A minibinder for a Neopusillimonas DUF5615 protein

This site on the DUF5615 domain-containing protein from Neopusillimonas poses a problem of mixed chemistry. Its loops present hydrophobic side chains, with acidic residues and a lysine-bearing helix nearby, so a binder has to cover nonpolar surface while leaving the charges paired or in water. All structures and effects on binding here are a model's predictions, plausible but unmeasured.

The target sequence: MPEHKLFIDECLSPKLVQHAIKAGFYHTTCVRDRGLSGISDAKLAQLLAKENYILITHNSIDFRGHPPGSGGLYKHLAIHSGLICLNSELTISRAIMTELFSAALNKLIELPDLINHAMEVTLKADHTIEIMIYELSSHSDF

The starting binder, 66 residues long: SAKRRVLRFIFLAVRKAGLLDTPEAVAALKILSADFDPKTGIVSVSVRDADGEIRPLRYRREELEQ

Co-folded model of the target and the binder:
Amino acid sequence: MPEHKLFIDECLSPKLVQHAIKAGFYHTTCVRDRGLSGISDAKLAQLLAKENYILITHNSIDFRGHPPGSGGLYKHLAIHSGLICLNSELTISRAIMTELFSAALNKLIELPDLINHAMEVTLKADHTIEIMIYELSSHSDF
Amino acid sequence: SAKRRVLRFIFLAVRKAGLLDTPEAVAALKILSADFDPKTGIVSVSVRDADGEIRPLRYRREELEQ
């Protein structure tokens, strides 16, 4: 049984919560279900690290910078539980976001955690899905 | 890998020490050094907390993996 706790950002469909629960991620929640509509990205990042949640988002720049990993709120945290960014080089749809999320969950099952890492799941222009995982925190090495 | 194992030990240690109990504590935390000695099983982490205090944390591996 996956121990990972997932938090679905406001930019994504709340239907992803039930999708994740059906896949065995029983602690999955979202902004709306927690009554956090309008929470700032800074406060959200701190709350999720406190509560040991992995953030799932499509609007990633404030969290991990642009280009990916160059900055953002997660680069200022010494320790956090990770984030998953869903990206597309093609047109975005609910079906595409669901497909990218499924790929993310399949990869996440292989991992004990995502502590201090970002996972980028990208639909490429050639219609393949690329997954990249990299370290993102205020400490890149100890 | 060994690097990811140390990172997981750091996470478990700071959480066990109560250093992630509020959003403000999360935002302020700095990790100054960390080490795992595989011969003794001792995890050692030095942090600066939200009050600016430097705190040494020492745990046996099995205390963290419970």

The binder lays its first helix across the target's loops, while its second helix meets target Gln46, Ala49 and Lys50 and its first strand reaches the target's C-terminal tail. Each variant makes one swap in the incumbent, the best design so far, and is compared with it.

The first variant changes binder Lys30 to Arg, in the first strand, where the lysine grazes target Ala78 and His139. The model finds it about as likely to bind, and lysine stays. Arginine brushes the same pair and target His76, probably too lightly to matter.

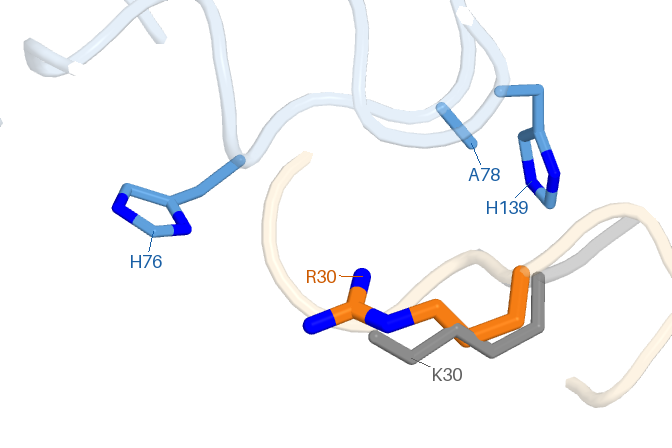
Binder Lys30 (gray) to Arg (orange), with target His76, Ala78 and His139 in blue. In every panel, a dashed line is a polar contact in that particular model; the text follows the consensus of the predictions, so the two can differ.

Binder Arg61 to Lys alters a third-helix residue with no stable target contact. The predicted chance of binding hardly moves, so the incumbent stands. Lysine keeps the charge and likewise finds no partner on the target.

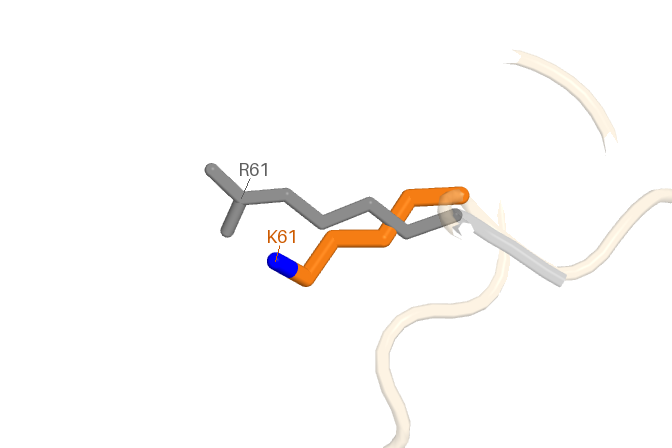
Binder Arg61 to Lys, with no target residue near enough to draw.

In the first strand, binder Ile31 goes to His. The isoleucine rests against target Ala78, His139 and Phe142, and its backbone hydrogen-bonds to that histidine. This variant is far less likely to bind, by the model, and is dropped. The binder can no longer be placed reliably, so there are no new contacts to read. A polar ring may be a poor substitute for the branched hydrocarbon that sits between the target's loop and tail.

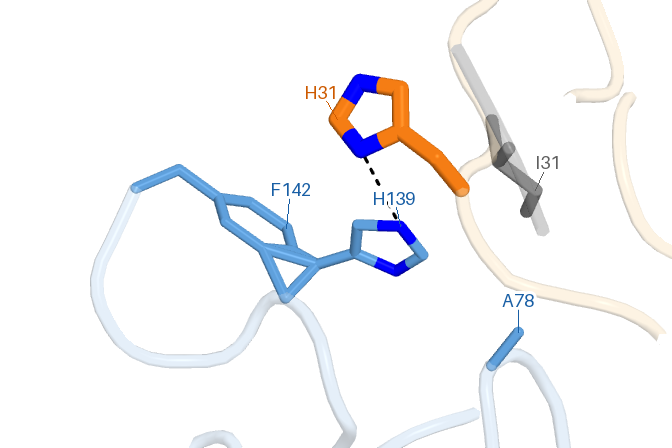
Binder Ile31 to His, with target Ala78, His139 and Phe142.

Binder Thr22 to Asp falls in the loop before the second helix, where threonine lightly touches target Lys50. Binding becomes far less likely in the model, and threonine is kept. Aspartate still only skims the lysine, despite their opposite charges. Meanwhile binder Arg15 loses its hydrogen bonds to the backbone of target Ala49 and Lys50, and binder Leu20 comes off target Ile79, suggesting that the swap disturbs how the loop seats its neighbours.

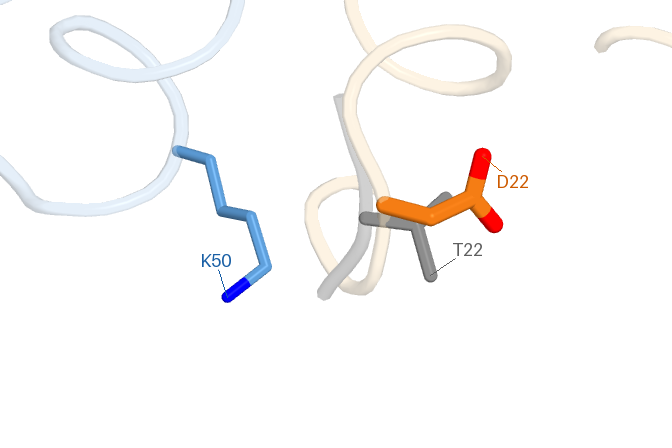
Binder Thr22 to Asp, beside target Lys50.

On the first helix, binder Arg8 to Gln replaces a residue that forms a salt bridge with target Asp113. The model rates the variant less likely to bind, and arginine remains. Glutamine only brushes target Asp113 and Ile115, presumably lacking both the charge and the reach.

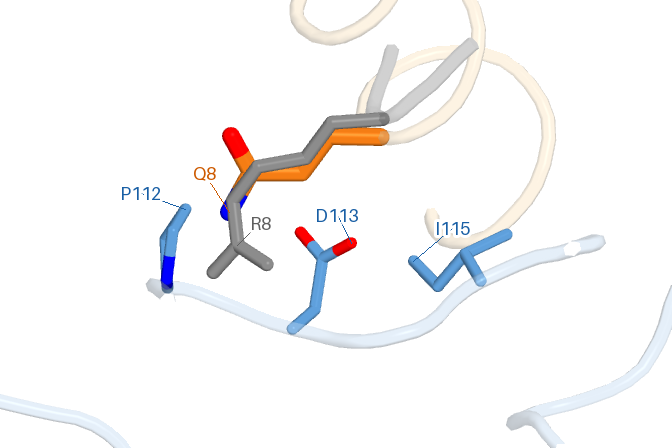
Binder Arg8 to Gln, with target Pro112, Asp113 and Ile115.

Binder Val6 to Leu lies in the same helix, at a position with no lasting target contact. By the model, this variant is more likely to bind, and it becomes the incumbent. Leucine does not engage the target either, so the contacts leave the gain unexplained. Its greater preference for helices might steady this part of the binder.

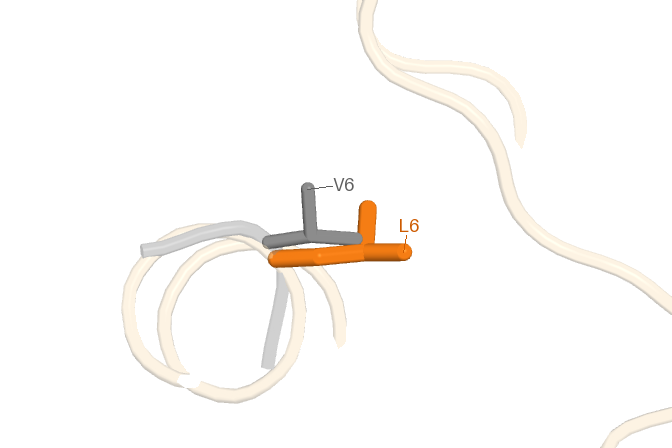
Binder Val6 to Leu, with no target residue close enough to show.

With Leu6 in place, binder Arg60 goes to Thr in the third strand, where the arginine has no steady target partner. Predicted binding is about as likely as before, and the swap is not kept. Threonine has no such partner either, so the charge seems dispensable.

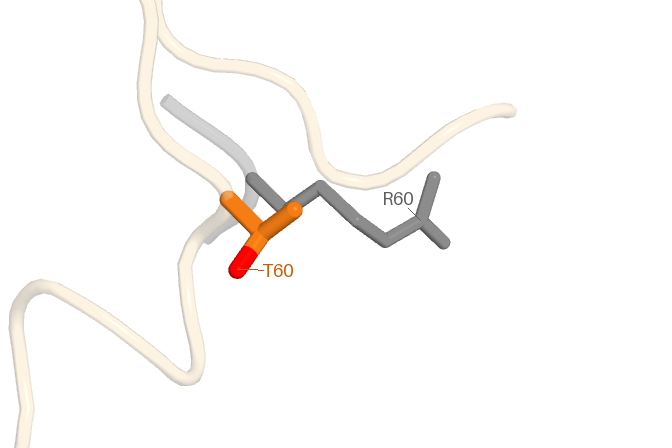
Binder Arg60 to Thr, with no target residue within drawing range.

Binder Val14 to Ala shortens a first-helix side chain that just reaches target Ile79. The result is less likely to bind, according to the model, so valine stays. Alanine makes no sustained target contact, although binder Pro23 gains one with target Leu47. Valine may help complete the hydrophobic patch or support the binder's own packing.

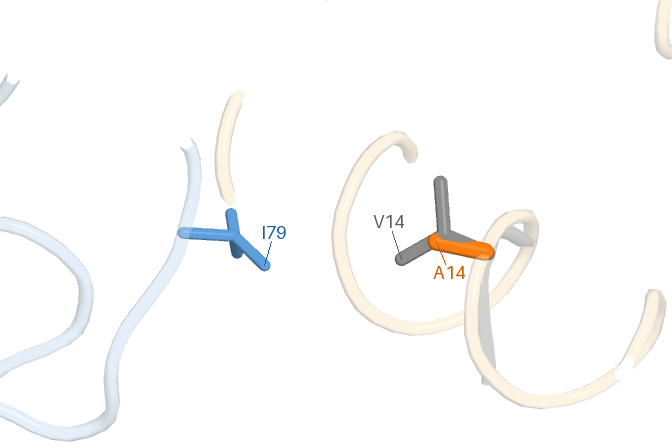
Binder Val14 to Ala, near target Ile79.

Binder Thr22 to Asp now comes up in the Leu6 background, with threonine again grazing target Lys50. The model makes this variant far less likely to bind, and it is discarded. Aspartate's contact with the lysine remains slight, and this time binder Val26 loses its packing against target Ala49. The losses differ between backgrounds, but both suggest an indirect effect on residues flanking the loop.

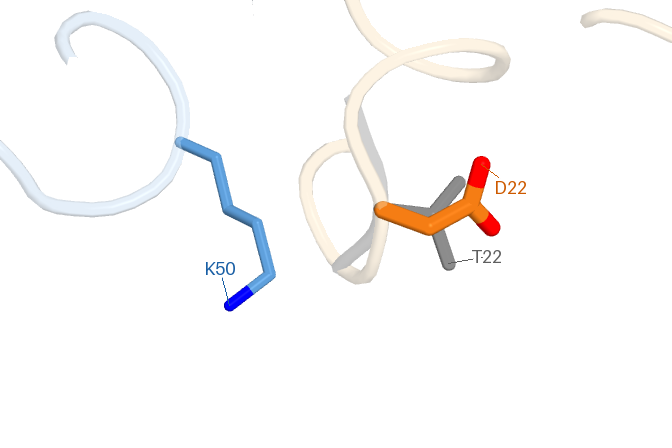
Binder Thr22 to Asp, with target Lys50.

In the second helix, binder Ala27 to Leu enlarges a residue lying against target Gln46. The modelled likelihood of binding is much the same, and alanine is retained. Leucine packs against the same glutamine, so its extra bulk apparently adds little.

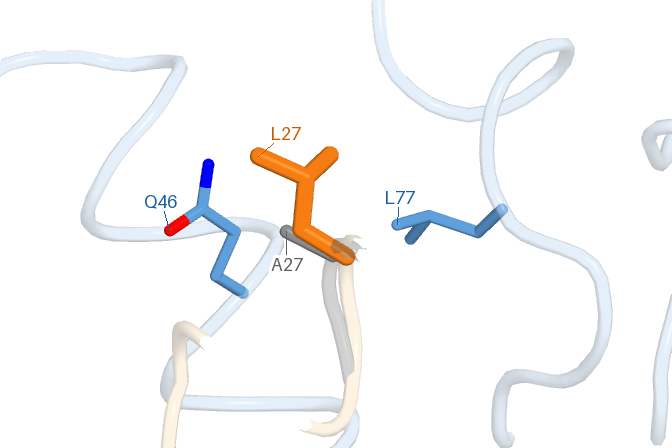
Binder Ala27 to Leu, with target Gln46 and Leu77.

Binder Arg8 to Gln is also tried in the Leu6 incumbent, where the arginine lies against target Ile115. Binding is predicted to be less likely, and arginine stays. Glutamine again makes only glancing contact with target Asp113 and Ile115. Taken together, the two backgrounds suggest that arginine's long aliphatic stem matters as well as its charge.

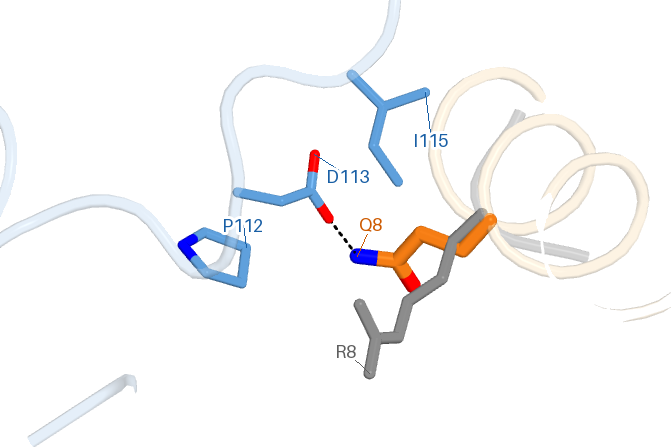
Binder Arg8 to Gln, beside target Pro112, Asp113 and Ile115.

Binder Leu20 to Met sits in the loop after the first helix, where leucine leans on target Ile79. The model judges this variant more likely to bind, making the design with Leu6 and Met20 the incumbent. Methionine contacts both target Ala49 and Ile79. Binder Ile10 also gains target Ile79, while binder Val26 gives up target Ala49. The longer, flexible side chain probably spans the target's helix and loop more comfortably.

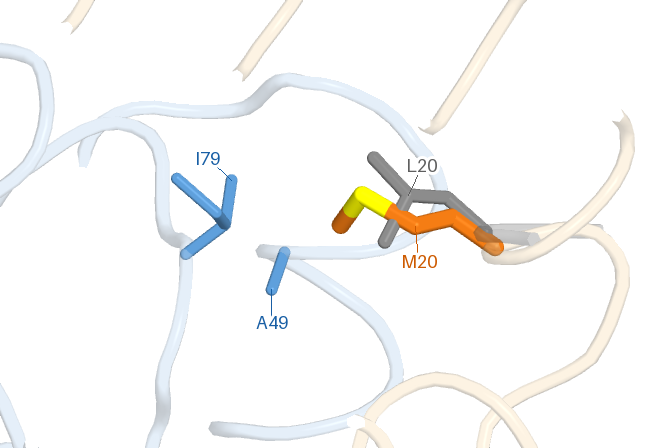
Binder Leu20 to Met, with target Ala49 and Ile79.

At the start of the second helix, binder Pro23 to Val replaces a ring packed against target Gln46 and Lys50. The variant is about equally likely to bind in the model, so proline remains. Valine meets target Gln46 and Leu47, and binder Met20 loses target Ala49, which looks like a roughly even trade.

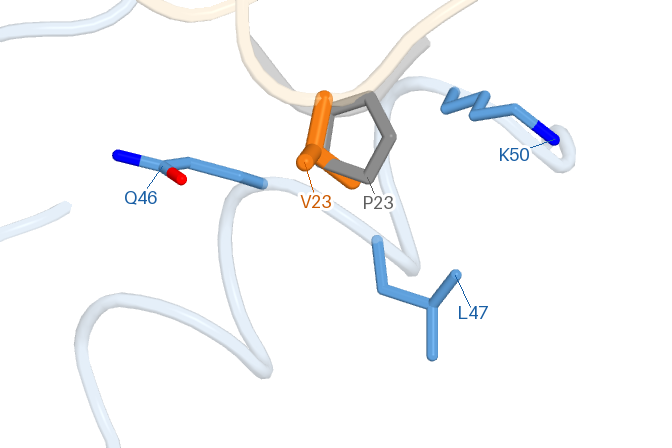
Binder Pro23 to Val, with target Gln46, Leu47 and Lys50.

Binder Phe9 to Leu changes a first-helix residue that has no persistent target contact. The model sees little difference in the chance of binding, and the incumbent holds. Leucine also stays off the interface, so the aromatic ring appears unnecessary here.

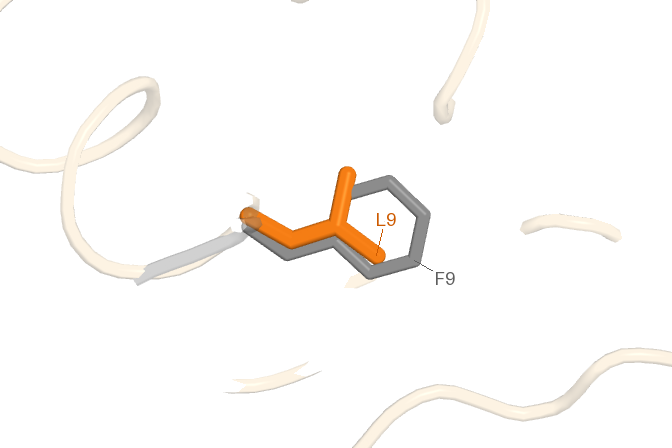
Binder Phe9 to Leu, with no target residue near enough to appear.

Binder Val26 to Tyr puts a large ring in the second helix, where valine rests on target Lys50. By the model, binding is about as likely as for the incumbent, which stays. Tyrosine packs against target Ala45, Gln46, Ala49, Leu77 and Ile79 and hydrogen-bonds to that isoleucine's backbone. Binder Phe11 also gains target Ala49 and His80, and binder Arg15 settles against target Lys50. However, binder Arg8 loses its salt bridge to target Asp113, binder Arg15 its hydrogen bond to target Ala49, and binder Met20 its packing on target Ile79. The new contacts seem to be paid for with existing ones.

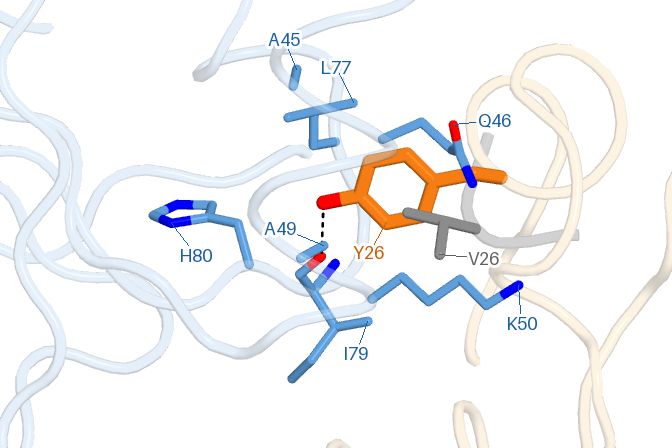
Binder Val26 to Tyr, with target Ala45, Gln46, Ala49, Lys50, Leu77, Ile79 and His80.

In the first strand, binder Leu32 to Phe alters a residue without a stable target partner. The predicted likelihood of binding is essentially unchanged, and leucine is kept. Phenylalanine finds no partner either, and binder Val26 regains target Ala49 to no evident benefit.

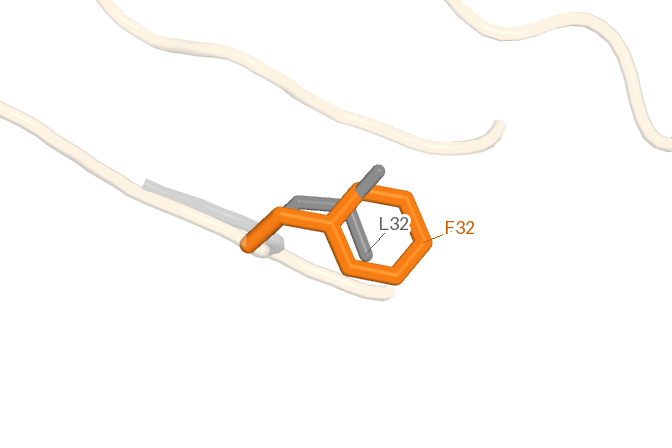
Binder Leu32 to Phe, with no target residue close enough to draw.

The best design overall carries Val6 to Leu and Leu20 to Met. The model finds it far more likely to bind than the starting design and predicts its interface with confidence.

Its sequence: SAKRRLLRFIFLAVRKAGLMDTPEAVAALKILSADFDPKTGIVSVSVRDADGEIRPLRYRREELEQ

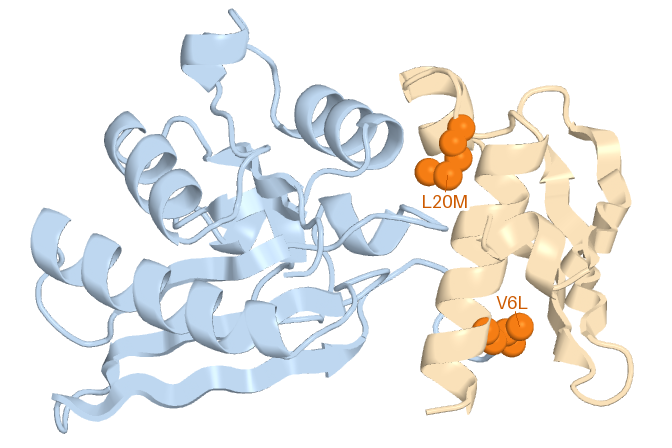
The final complex, with the target pale blue, the binder pale orange, and binder Leu6 and Met20 as orange spheres.

The predictions favor a binder that gathers hydrophobic side chains around target Ile79 and Phe142. Binder Ile10 and Ile31 touch both, Phe11 and Met20 cover the isoleucine, and Leu7 and Ala34 meet the phenylalanine. Of these, only positions 20 and 31 are tested, with methionine preferred to leucine and isoleucine strongly preferred to histidine, respectively. Around that patch, the model favors a long, positive side chain at binder position 8, facing target Asp113 and Ile115. Binder Lys3 and Glu24 pair with target Glu135 and Lys43, and binder Arg15 hydrogen-bonds to the backbone of target Ala49 and Lys50, though no swap isolates their worth.

Supporting positions in the binder count too, with the predictions favoring leucine at 6, valine at 14 and threonine at 22. They argue most strongly against histidine at 31 and aspartate at 22, and also against glutamine at 8 and alanine at 14. Extra bulk at 26 or 27 brings no predicted gain, even where it covers more of the target.